Mutations in a minibinder against a Parcubacteria ABM domain protein

The binder covers a largely helical surface of an ABM domain-containing protein from the Parcubacteria group, along with adjoining loops. Arginines lie at both ends of this surface, and its middle is mostly uncharged.

Target sequence: MIHKLAQFTVREGKLDSAESAIRAFVSAVKASEPDTVIYAAFKKPDGYSFVHIMSFRDEEAERRHRLSEHAKLFTSALYPLCVEPPSFVDLALIGSNTDSIV

Starting binder, 65 residues: SFAEWMEKILARLEELGTSPESKELVKKYKKAKKKYKGDQDAYDDFLWDMAPKVLYNLARAEEAQ

Folding the sequences together gives this model.
């Protein structure tokens, strides 16, 4: 199981476009990535900063996610709207109240 | 393919990008293409890791037009 955190901040005036792209992407992940166990997109209280939490069954699941047509569409739509390049951090699971991400 | 898509973006960045970071990204890309010849998975991984900076810098270069 591979866990990741993505963080980014969207430029003023670009929120509607960014959130539309995020919603479309999460829907595509839900529809076409059965081995992406978690993809959760959150907005921070400032209204402009976002956190995406992801869990993939294995490295191959993560690769299918990264190399997908819907990931190309999403990164093309979103990354230009950010104040700086989005960041990604690997996470180690310490514990979960559910077995689905263990 | 993902690599072909990223290579088109990087070619555009080489054309338009004047910043030191844009030039460094293009240089890293050319080295990686040589380094990972015959290892498509390693090349895809490298390109994915650089994609946030590449797409961000291309967008900025296009805005400066």
């Amino acid at each position: 199981m591979i866990h990741k955190l993505a963080q980014f901040t969207v430029r003023e005036g670009k929120l509607d476009s960014a959130e539309s792209a995020i919603r479309a992407f999460v829907s595509a992940v839900k529809a076409s990535e059965p081995d992406t166990v978690i993809y959760a997109a959150f907005k921070k209280p400032d209204g402009y900063s976002f956190v995406h939490i992801m869990s993939f069954r294995d490295e191959e699941a993560e690769r299918r996610h990264r190399l997908s047509e819907h990931a190309k569409l999403f990164t093309s739509a979103l990354y230009p709207l950010c104040v700086e390049p989005p960041s990604f951090v690997d996470l180690a699971l310490i514990g979960s109240n559910t077995d689905s991400i263990v | 393919s993902f690599a072909e898509w990223m290579e088109k973006i990087l070619a555009r960045l080489e054309e338009l990008g004047t910043s030191p970071e844009s030039k460094e990204l293009v240089k890293k890309y050319k080295k990686a293409k040589k380094k990972y010849k015959g290892d498509q998975d390693a090349y895809d991984d490298f390109l994915w890791d650089m994609a946030p900076k590449v797409l961000y810098n291309l967008a900025r270069a296009e805005e400066a037009q």

Binder helix 3 runs from the target's R63 and R66, past T75 and Y79, to the loop containing P85 and the neighbouring R11. Binder helix 1 adds contacts with the target's L67 and K72. All structures and changes in binding described here are computed, and none is measured. Each trial mutates the parent sequence, meaning the best binder up to that point, and is compared with it.

Trial 1. A51L, in helix 3, is predicted to bind far better. Alanine only grazes the target's Y79, whereas leucine packs against T75. The longer nonpolar side chain probably fills space beside the target helix that a methyl group leaves empty. The mutation enters the parent sequence.

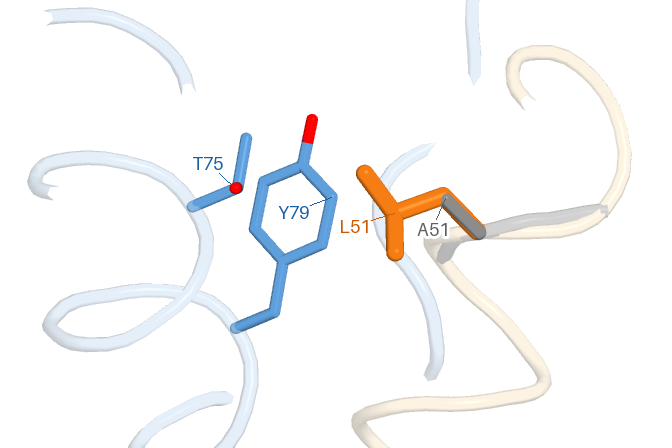
A51L near target T75 and Y79, with the old side chain in gray, the new one in orange and target residues in blue. Only one of the repeated predictions is pictured each time, with dashes for its possible hydrogen bonds; the description keeps to bonds found in a majority of the models.

Trial 2. With P52G, at the next position, predicted affinity falls. Proline rests against the target's Y79, while glycine makes only glancing contact with Y79 and P85. The binder's Y56 also loses its packing and hydrogen bond with target V83. Removing the rigid ring may loosen this whole stretch of helix 3, and P52 is retained.

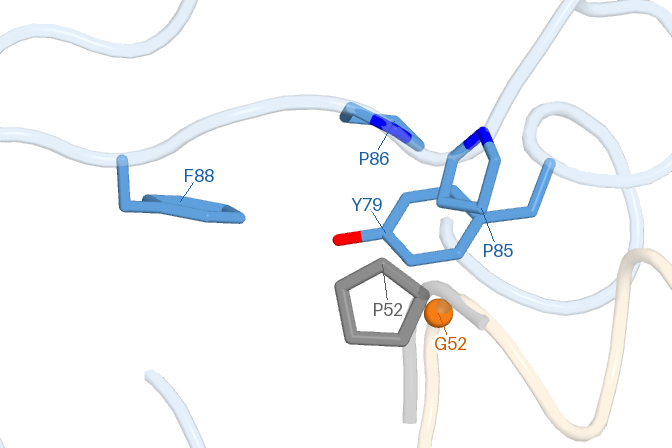
P52G with target Y79, P85, P86 and F88.

Trial 3. W48A, in helix 3, ranks higher. Tryptophan packs on the target's R66; alanine still does so and adds a hydrogen bond to it through the binder backbone. The salt bridge to R66 passes from binder D45 to D49, and P52 gains contact with target F88. The bulky ring may have prevented this arrangement. A48 is carried forward.

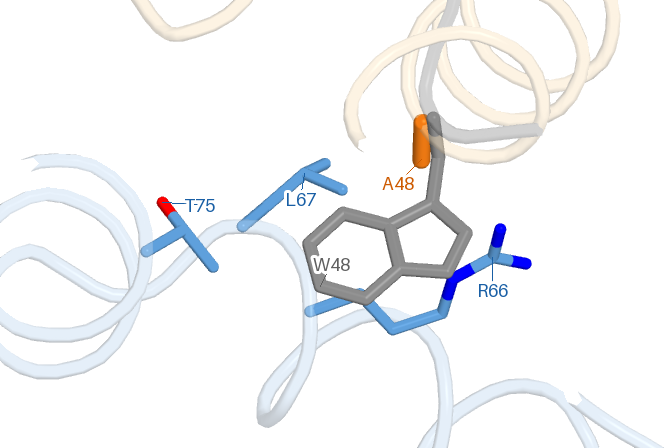
W48A beside target R66, L67 and T75.

Trial 4. P52T is far less likely to bind, by the model. The parent's proline now lies against both Y79 and F88 of the target, but with threonine no reliable complex is predicted. A polar, branched side chain may be a poor substitute for a compact ring between these aromatics. The mutation is dropped.

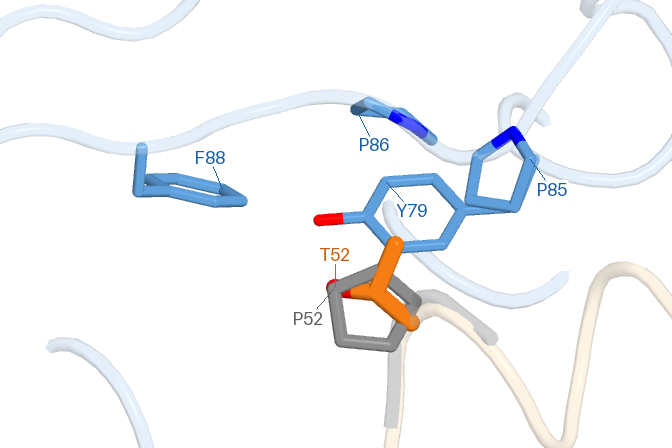
P52T with target Y79, P85, P86 and F88.

Trial 5. R60D, late in helix 3, makes the modelled interaction much weaker. Arginine sits close to the like charge of target R11, but it also hydrogen bonds to the backbone of P80. Aspartate removes the charge conflict yet cannot donate that bond, and the model no longer places the binder with confidence. The hydrogen bond may outweigh the repulsion. R60 stays.

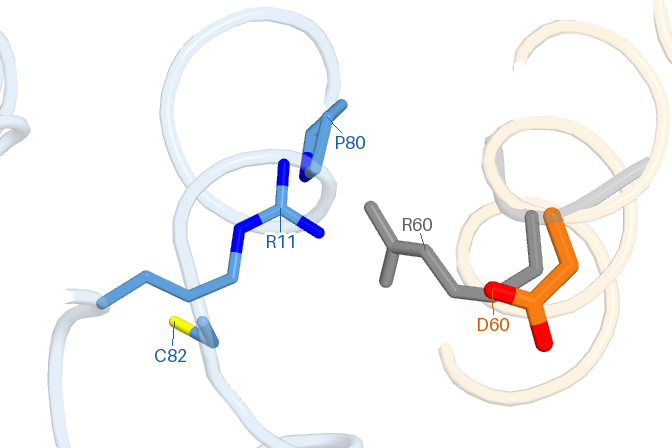
R60D near target R11, P80 and C82.

Trial 6. Predicted affinity falls sharply with D49N. This helix 3 aspartate forms a salt bridge with the target's R66, and the asparagine variant has no dependable binding pose. Because the two side chains are similar in size and shape, the lost negative charge is the likely cause. The parent sequence is unchanged.

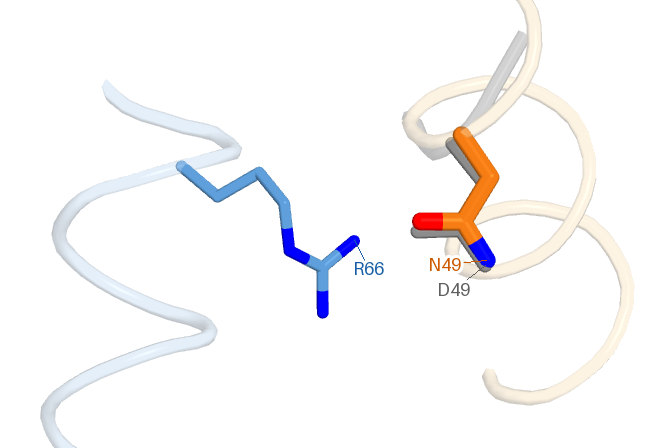
D49N and target R66.

Trial 7. L51F ranks far lower. Leucine packs on the target's T75, whereas phenylalanine leaves the binder's placement uncertain. Taken with trial 1, this suggests a space of limited size, which alanine underfills and a rigid aromatic ring cannot fit. Leucine is kept.

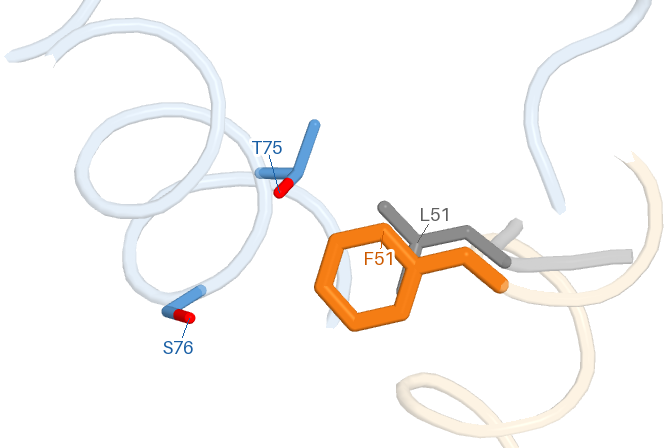
L51F beside target T75 and S76.

Trial 8. The modelled interaction gets stronger with Y56W, in helix 3. Tyrosine packs along the target's V83, E84 and P85 and hydrogen bonds to the V83 backbone. Tryptophan preserves that packing, extends it to C82 and bonds to the C82 backbone instead. Its larger ring appears to cover more of the loop while still supplying a hydrogen bond donor. W56 joins the parent sequence.

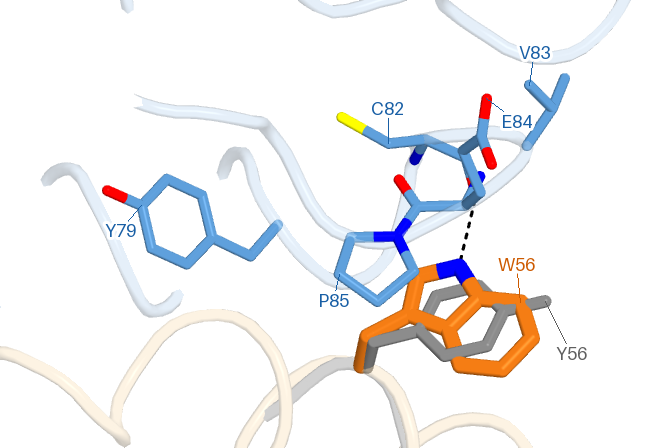
Y56W with target Y79, C82, V83, E84 and P85.

Trial 9. F2N, at the start of helix 1, is predicted to bind far worse. Phenylalanine lies against the target's L67 and K72, where the leucine and the lysine's hydrocarbon stem can offer a nonpolar surface. No convincing pose emerges with asparagine, which is probably too small and polar to cover that surface. It is not adopted.

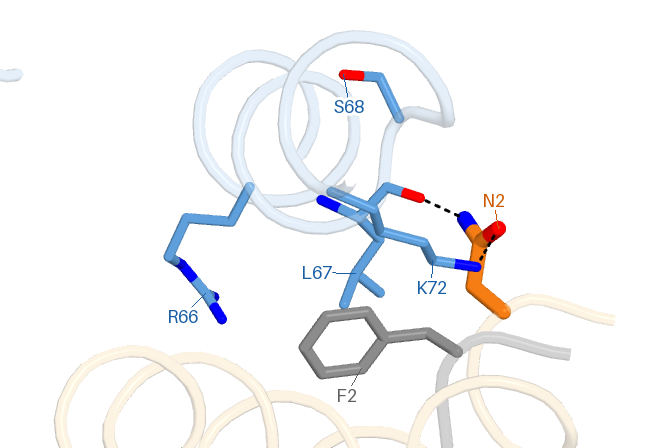
F2N near target R66, L67, S68 and K72.

Trial 10. D41K, early in helix 3, leaves predicted affinity about the same. Aspartate packs on the target's R63 and forms a salt bridge with it. Lysine keeps the packing and pairs with target E60 instead, although it now sits near the like charge of R63, and binder A48 loses its packing on R66. These changes seem to cancel, and D41 remains.

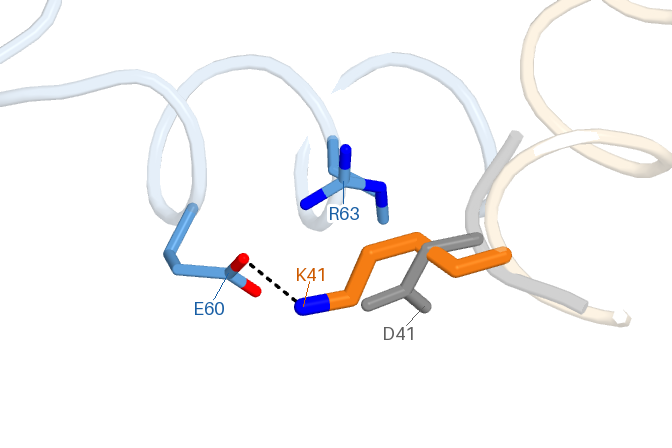
D41K with target E60 and R63.

Trial 11. With L55D, the binder is much less likely to bind, by the model. This helix 3 leucine packs on the target's T75 and Y79, in the middle of the interface. The aspartate variant cannot be positioned reliably, plausibly because it trades nonpolar contact for a charge that is costly to bury. L55 is retained.

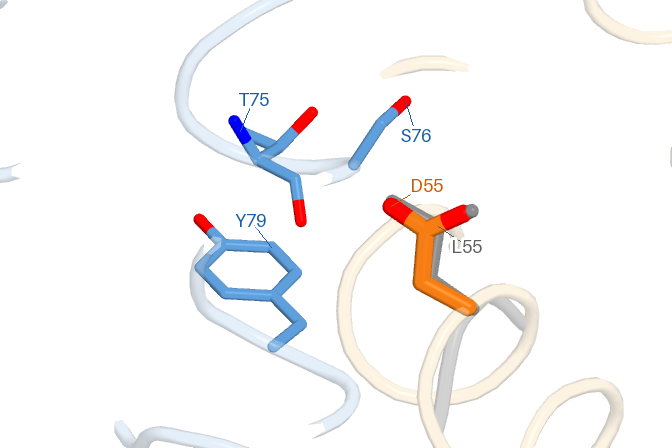
L55D near target T75, S76 and Y79.

Trial 12. D44F, in helix 3, ranks lower. In the current parent sequence, aspartate packs on the target's L67. Phenylalanine does too, but the binder's F2 loses contact with target K72. The added ring may disturb F2, which shares L67, although the contacts do not establish this. The mutation is discarded.

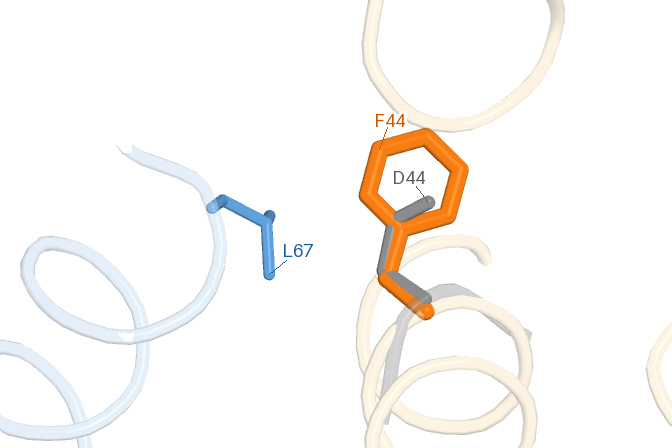
D44F against target L67.

Trial 13. A48V is predicted to bind about as well as the parent sequence. Valine packs on the target's L67 as well as R66, but the backbone hydrogen bond to R66 disappears, as does the salt bridge between binder D41 and target R63. Extra packing apparently offsets the lost polar contacts and no more, so alanine stays.

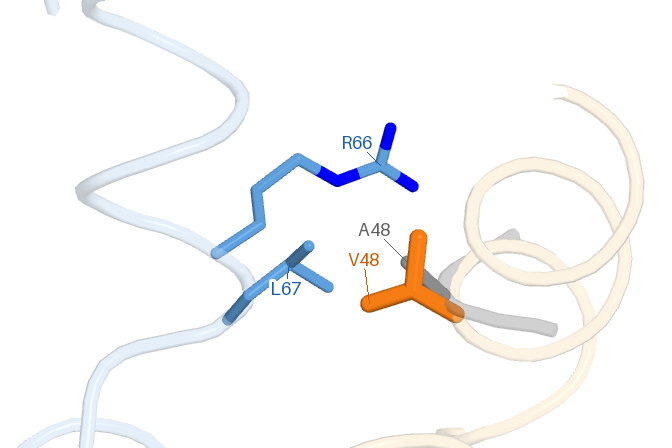
A48V beside target R66 and L67.

Trial 14. The modelled interaction is essentially unchanged by N57Y, in helix 3. Asparagine has no consistent contact with the target, and tyrosine only brushes P85. The position seems too peripheral for the added ring to matter, and the mutation is not carried forward.

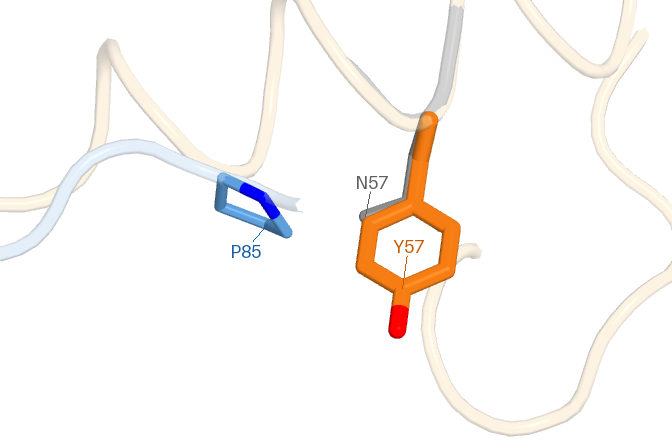
N57Y and target P85.

Trial 15. D41R ranks about level with the parent sequence. Arginine exchanges the aspartate's salt bridge to target R63 for bridges to E59 and E60, while still packing on the like-charged R63. Binder D44 and A48 lose their packing on target L67 and R66, respectively. As in trial 10, this mixed patch appears to accept either charge with no net gain. D41 is kept.

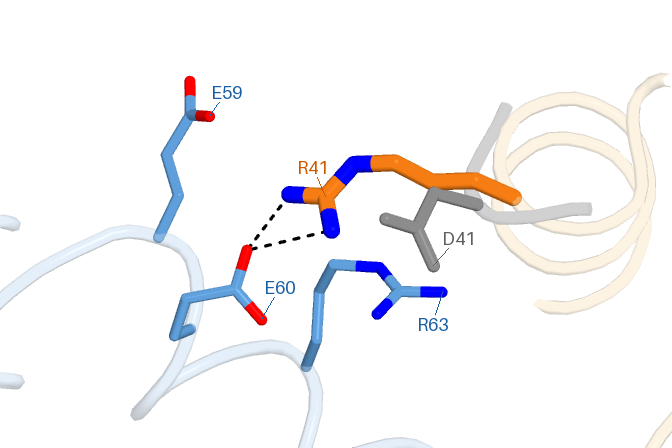
D41R with target E59, E60 and R63.

Trial 16. F2M causes a large fall in predicted affinity. Methionine retains the phenylalanine's contact with target L67 but not with K72. In helix 3, D45 gains a salt bridge to target R66, while D44 comes off L67 and A48 loses its backbone hydrogen bond to R66. Since asparagine also fares badly here, the aromatic ring's shape probably matters in addition to its nonpolar character. F2 stays.

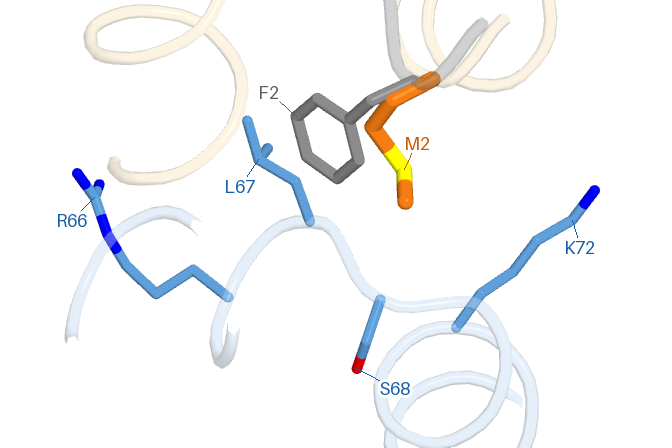
F2M near target R66, L67, S68 and K72.

Trial 17. P52V is predicted to bind far worse. Proline's packing on target Y79 and F88 gives way to a complex that the model cannot resolve with confidence. Valine is nonpolar, so polarity alone is unlikely to explain the similar threonine result. With glycine also ranking lower, the position seems to depend on proline's ring or the backbone geometry it imposes. The parent sequence stands.

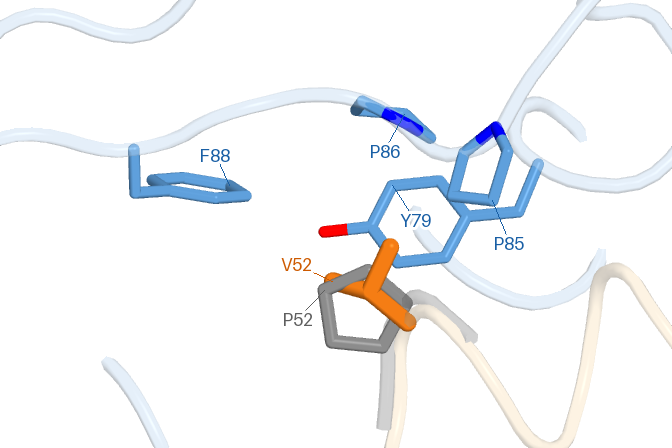
P52V with target Y79, P85, P86 and F88.

The best design overall is W48A+A51L+Y56W. It is predicted to bind far better than the starting binder, and its interface is modelled with confidence.

Final binder: SFAEWMEKILARLEELGTSPESKELVKKYKKAKKKYKGDQDAYDDFLADMLPKVLWNLARAEEAQ

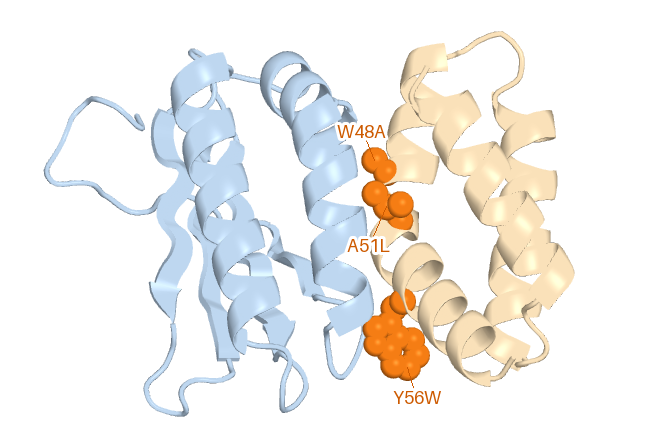
The whole final complex, with the target in pale blue, the binder in pale orange and the side chains that differ from the start as orange spheres.

Against this target, the predictions favor a nonpolar core on binder helix 3, with leucines at 51 and 55 facing the target's T75 and Y79, and proline at 52 against Y79 and F88. They favor tryptophan at 56 along the C82 to P85 loop, and phenylalanine at 2 spanning L67 and K72. The preferred polar contacts come from a negative charge at 49, paired with target R66, and an arginine at 60 that reaches the P80 backbone. Position 48 does best with a small side chain, alanine or valine, while 41 and 57 tolerate the mutations tried.

The predictions argue against aromatic bulk at binder positions 44, 48 and 51, aspartate at 55 or 60, neutralizing D49, and any of the tested replacements for F2 or P52.